Client: A tryptophan stands out in this site on the Imm8 family immunity protein from Bacillales, among strand residues, loops and a helix. I have a 75-residue minibinder aimed at it.

Target: MVELKALTIINEEWGEGEDDFIVFLQIDIGEITIDAPSDLFTINVVSPRRLSKILKESEIEIGHGYFIMNDFNFSIIERKILRIIEISQNKSYEKSICILSKYFRNTNE

Starting binder: SSELVERLEELLAKVREMLEAGRNDEEVRQYLNELSQVKMDIRASGIPLTEELYAKFEEIDELYDEFQKMRRRSQ

Predicted complex (target, then binder):
Amino acid sequence: MVELKALTIINEEWGEGEDDFIVFLQIDIGEITIDAPSDLFTINVVSPRRLSKILKESEIEIGHGYFIMNDFNFSIIERKILRIIEISQNKSYEKSICILSKYFRNTNE
Amino acid sequence: SSELVERLEELLAKVREMLEAGRNDEEVRQYLNELSQVKMDIRASGIPLTEELYAKFEEIDELYDEFQKMRRRSQ
């Protein structure tokens, strides 16, 4: 069983107005009963306008490692992360991390 | 433990003071991230989540949002 150990904002970029942002988060996930180093994941939280700007440069994105939302709201982001963790649970720690890597970007890759 | 809750209250007071002073620098972000860490430590510790403690957790989210508003305005 895995749980969220920490959720941290690493940096952010805001454009002109409330609808142009990218916020980079680190997600620390580890085993519930073990005081051991967490596995580290990242996510970019982007607005649709910022994503459009990114696509102007990259032309295509796989979409892995992105949360897309109209308005920045930390509580909504945290709740979504907690839901993803819940559906990613496996009795094998390694399998849980593997499943989570489909949603979040694993920093060990 | 009361140690974790005391740290939470200390950090909340510090971040409130920094934001009220108009700060939006890296130090503010680091305290907010430490707040988030302490919140997660409290959840893992088995401390009962009283209405008072839950309200403090909600305040962390509000402080993050306020910080991002200030970052936006400075960019």

Consultant: That is target W14, which the end of binder helix 3 meets, while helix 2 runs along the target strand from L4 to I10. All structures here are computed, and each change in binding is a model's assessment of the interface, not a measurement. We compare each design with the template, the best one so far.

Client: What does R72H do to the binder?

Consultant: It is predicted to weaken binding greatly, leaving no reliable pose. In helix 3, binder R72 lies against target W14 and forms a salt bridge with E18. Histidine, shorter and mostly uncharged, probably cannot do both jobs.

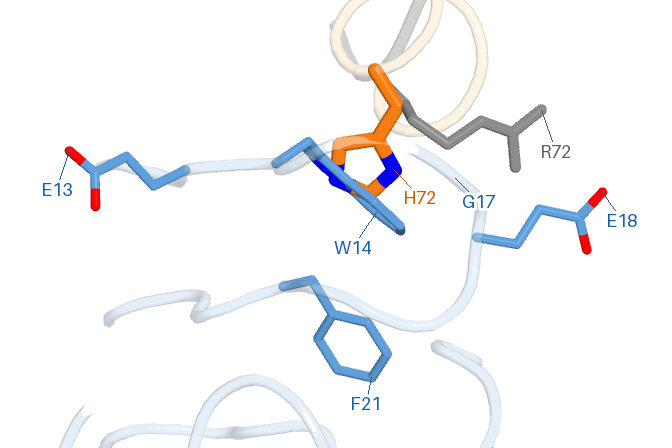
R72H near target W14 and E18, with the old side chain gray, the new one orange and target residues blue. Here and below, any dashes link polar atoms that lie close in one sampled model; the text follows the consensus of the predictions, so the two can differ.

Client: And its neighbor, R71Q?

Consultant: The modelled interaction gets much weaker, and the binder's placement becomes uncertain. Binder R71 pairs with target E12. Glutamine can hydrogen bond but has no charge, which suggests the salt bridge matters.

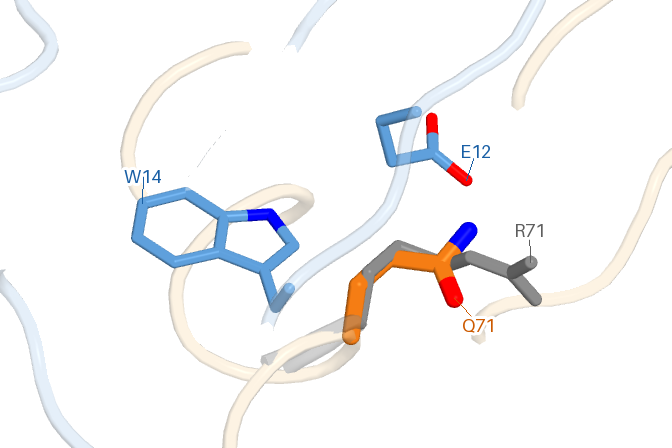
R71Q with target E12 and W14.

Client: How about D65A+Q75Y?

Consultant: It underperforms badly in silico, with no dependable complex. Binder D65 hydrogen bonds to the backbone of target F74, and the terminal Q75 to that of W14. Alanine has no polar side chain and tyrosine is bulky, so either could be responsible.

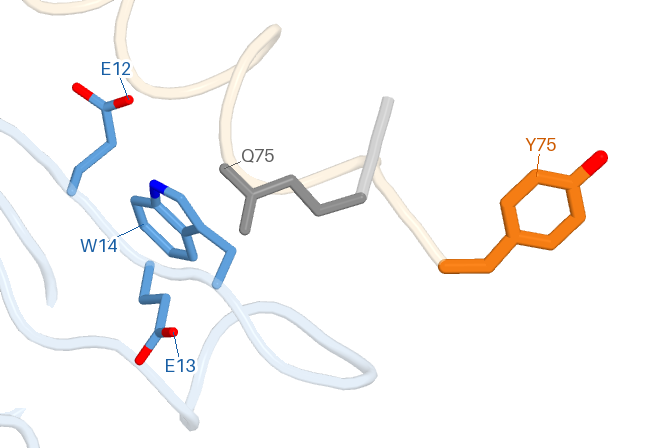
Q75Y beside target E12, E13 and W14.

Client: What happens with F67E in helix 3?

Consultant: It is expected to hurt a great deal, and the model cannot settle on a pose. Binder F67 only grazes target E12, so lost contact explains little. Glutamate might repel E12 or disturb the binder's own packing.

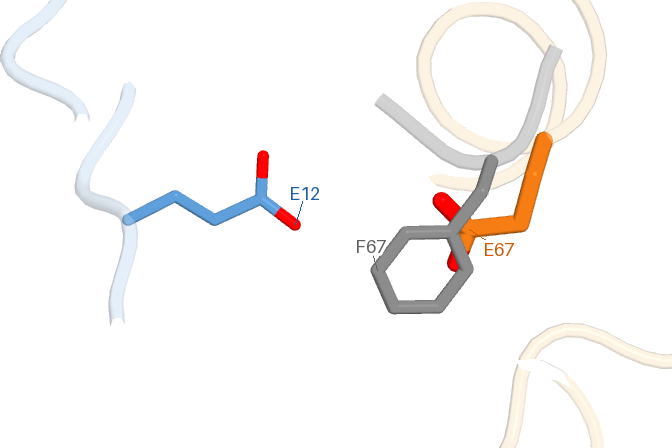
F67E and target E12.

Client: And R29L+R72K?

Consultant: That pair is predicted to be strongly deleterious, with no clear docking. In helix 2, binder R29 rests against target I9 and I10 and pairs with E12; leucine gives up that charge. Lysine keeps the charge at 72 but lacks arginine's flat tip. Their effects cannot be separated.

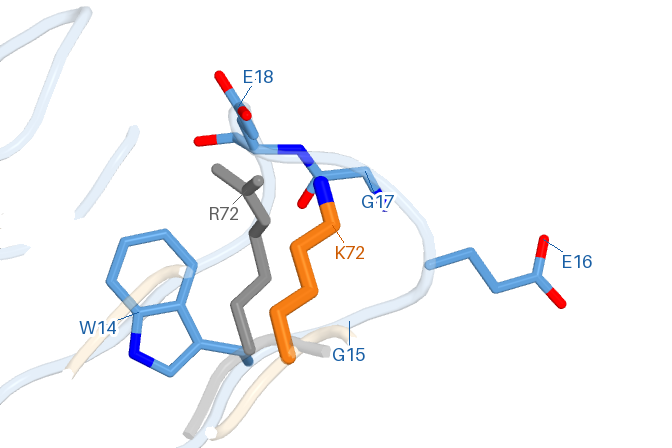
R72K near target W14, G17 and E18.

Client: What about R43V+Q75E?

Consultant: Predicted binding drops sharply, and no trustworthy pose remains. Valine cannot replace the salt bridge from binder R43, in helix 2, to target E78. Glutamate at 75 adds negative charge near W14, in an already acidic region. Both may contribute.

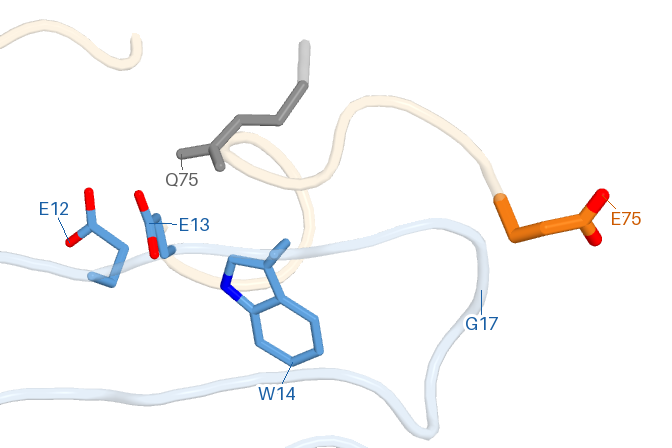
Q75E beside target E12, E13 and W14.

Client: How does R43M+Q68E fare?

Consultant: Far below the template in silico, with the arrangement unresolved. Methionine also forfeits the E78 bridge. Binder Q68 hydrogen bonds to target E12 and W14 and touches F72; glutamate would replace its hydrogen-donating amide with a charge beside E12.

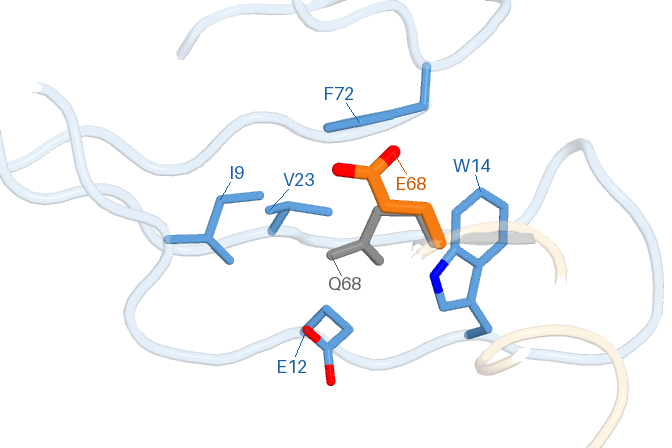
Q68E among target E12, W14 and F72.

Client: What does Y64R give?

Consultant: It is predicted to be neutral, so the template stays. Arginine contacts target I9 and F74 as the helix 3 tyrosine does, presumably through its long carbon stem. Elsewhere, binder S36 and M40 gain packing, while R29 loses I10 and D61 loses S75 and its closeness to E78. An aromatic ring seems optional here.

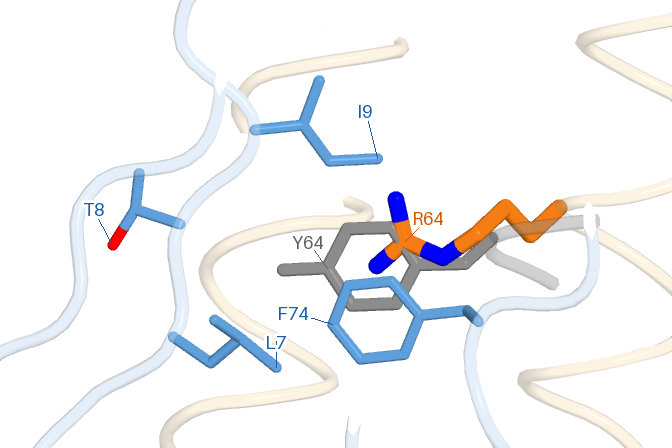
Y64R with target I9 and F74.

Client: And R29I+M40R?

Consultant: The modelled interaction becomes far weaker, without a credible pose. Isoleucine cannot pair with target E12. Binder M40, in helix 2, lies against target L4 and K5, where arginine could be too polar or repel the lysine.

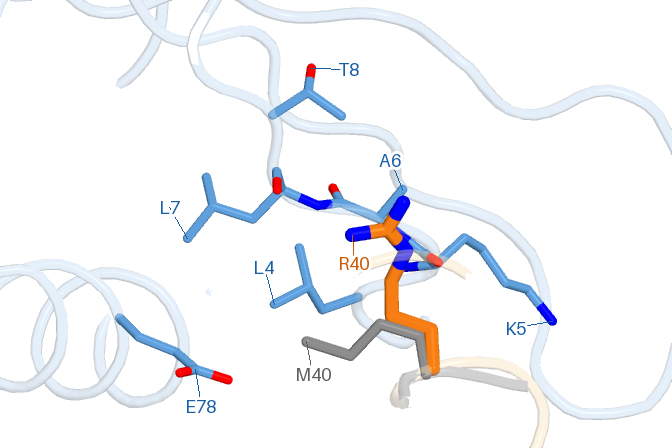
M40R near target L4, K5 and E78.

Client: What about R71D+R72N?

Consultant: Together they are expected to hurt severely, and the binder finds no definite position. The arginines that pair with target E12 and E18 both go, and aspartate would face a like charge. This agrees with the single substitutions there.

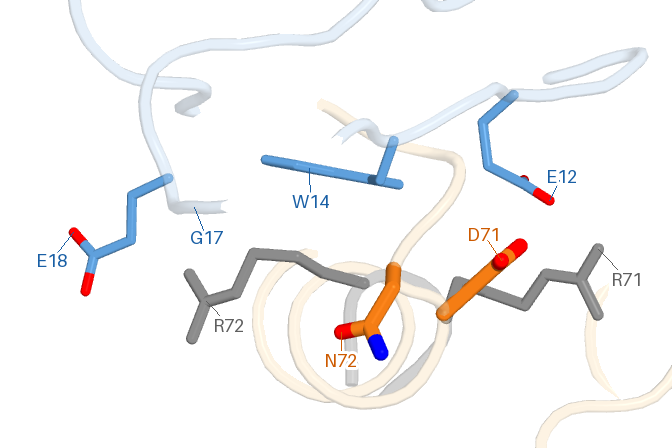
R71D+R72N with target E12, W14 and E18.

Client: How does S36N+D65N do?

Consultant: It is predicted to strengthen binding greatly and becomes the template. In helix 2, binder N36 keeps serine's hydrogen bond to the target L7 backbone and also reaches F74. N65 keeps the bond to the F74 backbone while shedding a negative charge. Extra packing and less repulsion from an acidic target are both plausible, but neither substitution is tested alone.

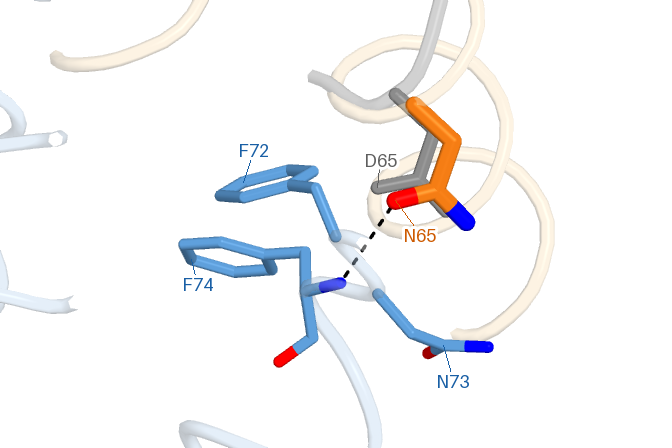
D65N beside target F72, N73 and F74.

Client: From there, what does R29S do?

Consultant: It is predicted to be highly deleterious, leaving the docking in doubt. In this template, binder R29 hydrogen bonds to the target I10 backbone, besides touching I9 and I10 and pairing with E12. Serine likely lacks both the reach and the charge needed.

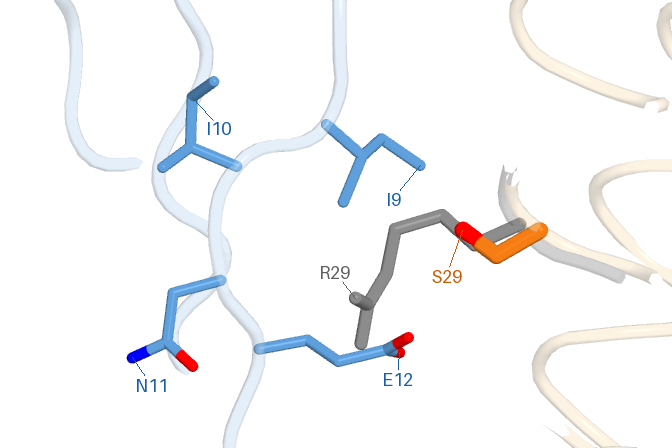
R29S near target I9, I10 and E12.

Client: And R29H+N36E?

Consultant: This design underperforms by a wide margin in silico, with no convincing pose. Histidine is a doubtful partner for target E12, and glutamate at 36 cannot donate a side-chain hydrogen bond to the L7 backbone. R29S suggests that losing the arginine could suffice.

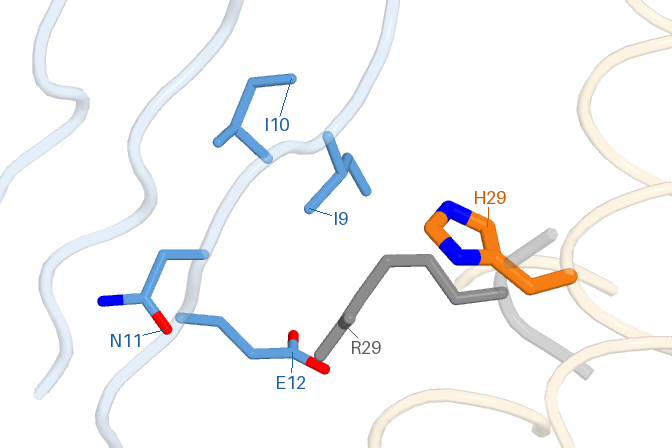
R29H near target I9, I10 and E12.

Client: What about M40H?

Consultant: The modelled interaction gets weaker, so the template stands. Methionine here touches target L4 and L7; histidine keeps L4, loses L7 and hydrogen bonds to E78. Meanwhile, binder R43 loses its E78 salt bridge and R29 its bond to the I10 backbone. The new polar contact apparently does not repay those losses.

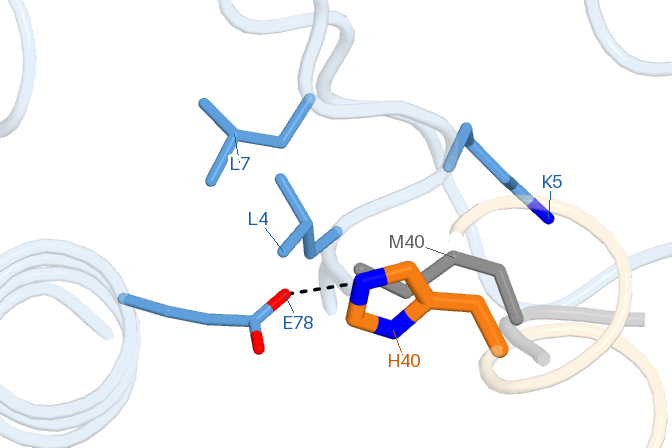
M40H with target L4, L7 and E78.

Client: How about D61Y+Q68R?

Consultant: It is predicted to weaken binding markedly, and no pose is well supported. In helix 3, binder D61 touches target F74 and S75, close to the like-charged E78. Tyrosine removes that charge but adds bulk, while arginine may be too long for Q68's hydrogen bonds to E12 and W14. The cause stays ambiguous.

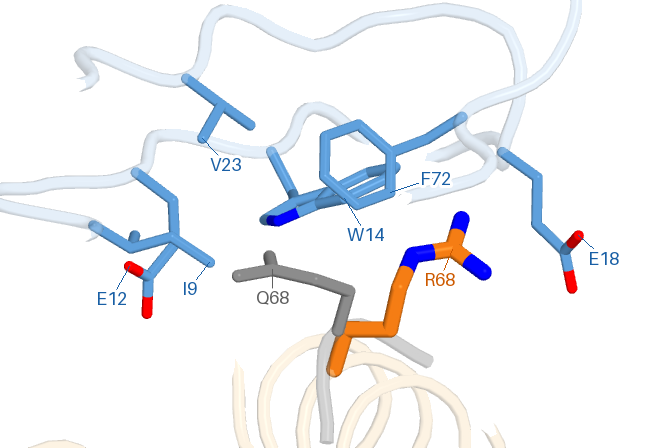
Q68R among target E12, W14 and F72.

Client: And N33E+R72W?

Consultant: A large loss in predicted binding, with the complex poorly defined. Binder N33, in helix 2, touches target T8 and hydrogen bonds to the I9 backbone, probably needing its amide for that. Tryptophan at 72 might lie against W14 but cannot form the E18 salt bridge.

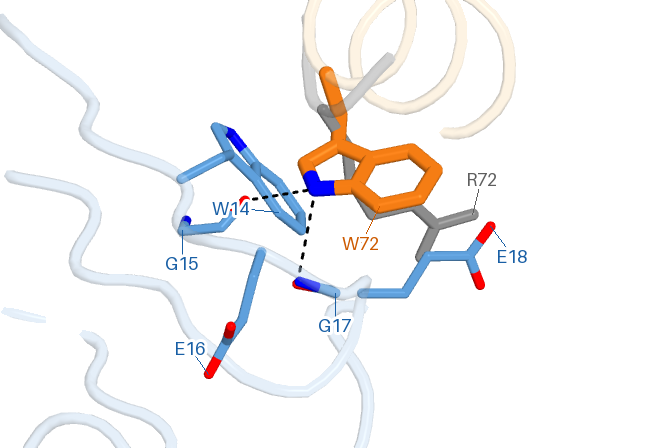
R72W near target W14, G17 and E18.

Client: What does R29T+N36D do?

Consultant: It is expected to hurt substantially, and the model cannot place the binder reliably. Threonine, like serine, offers target E12 no charge. Aspartate keeps N36's shape but puts an acid beside the L7 backbone and F74; its own share is unknown.

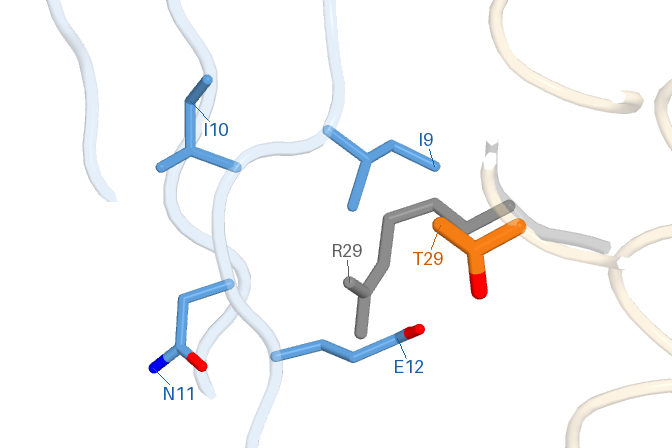
R29T near target I9, I10 and E12.

Client: What about K69R?

Consultant: It outperforms the template in silico and takes its place. Neither lysine nor arginine at this helix 3 position makes a lasting contact with the target, so the contacts do not explain the gain.

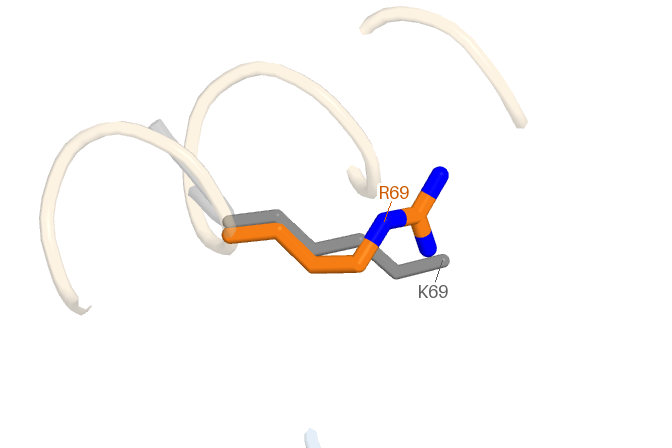
K69R, with no target residue close enough to be drawn.

Client: And M40I+Y64I?

Consultant: The pair is predicted to be beneficial and is carried forward. Binder I40 keeps methionine's contacts with target L4, A6 and L7 and adds K5, and binder Q37 now touches A6. I64 keeps target F74 but gives up I9, and binder R29 loses contact with I10. A snugger fit along the strand may help, though neither substitution can claim the credit alone.

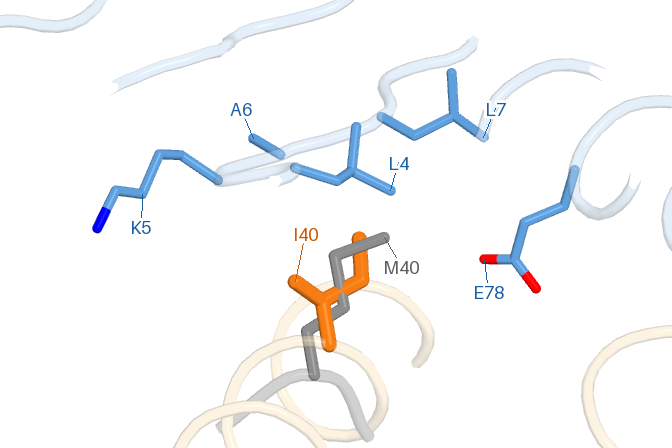
M40I against target L4, K5, A6 and L7.

Client: Which design is best overall?

Consultant: That one, carrying S36N+M40I+Y64I+D65N+K69R. Its interface is confidently modelled, and it far outperforms the starting binder in silico.

Final binder: SSELVERLEELLAKVREMLEAGRNDEEVRQYLNELNQVKIDIRASGIPLTEELYAKFEEIDELINEFQRMRRRSQ

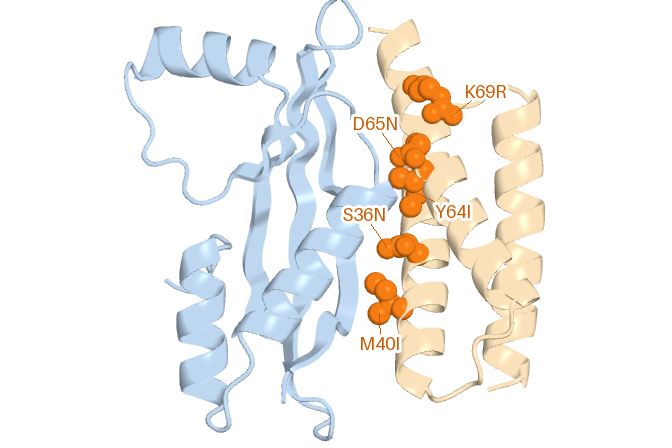
The final complex, with the target pale blue, the binder pale orange and side chains that differ from the start as orange spheres.

Client: So what does this target want from a binder?

Consultant: The predictions favor positive charges facing its glutamates. Binder R29 and R71 pair with target E12, and R72 pairs with E18 while lying against W14; each has support from a single substitution. K39 and R43 pair with E78, though K39 is untested and R43 changes only alongside other positions.

They also favor neutral amides for hydrogen bonding: binder N33, N36 and Q37 along the target strand's backbone, N65 at the F74 backbone, and Q68 at E12 and W14. Position 40 appears to suit a hydrophobic side chain against target L4 through L7, while 64 accepts varied side chains able to cover F74. Arginine is preferred to lysine at 69, for unclear reasons.

The predictions argue against replacing the interface arginines, putting histidine at 40 or putting glutamate at 67. New acids elsewhere on this face also look risky, although that evidence comes only from paired substitutions.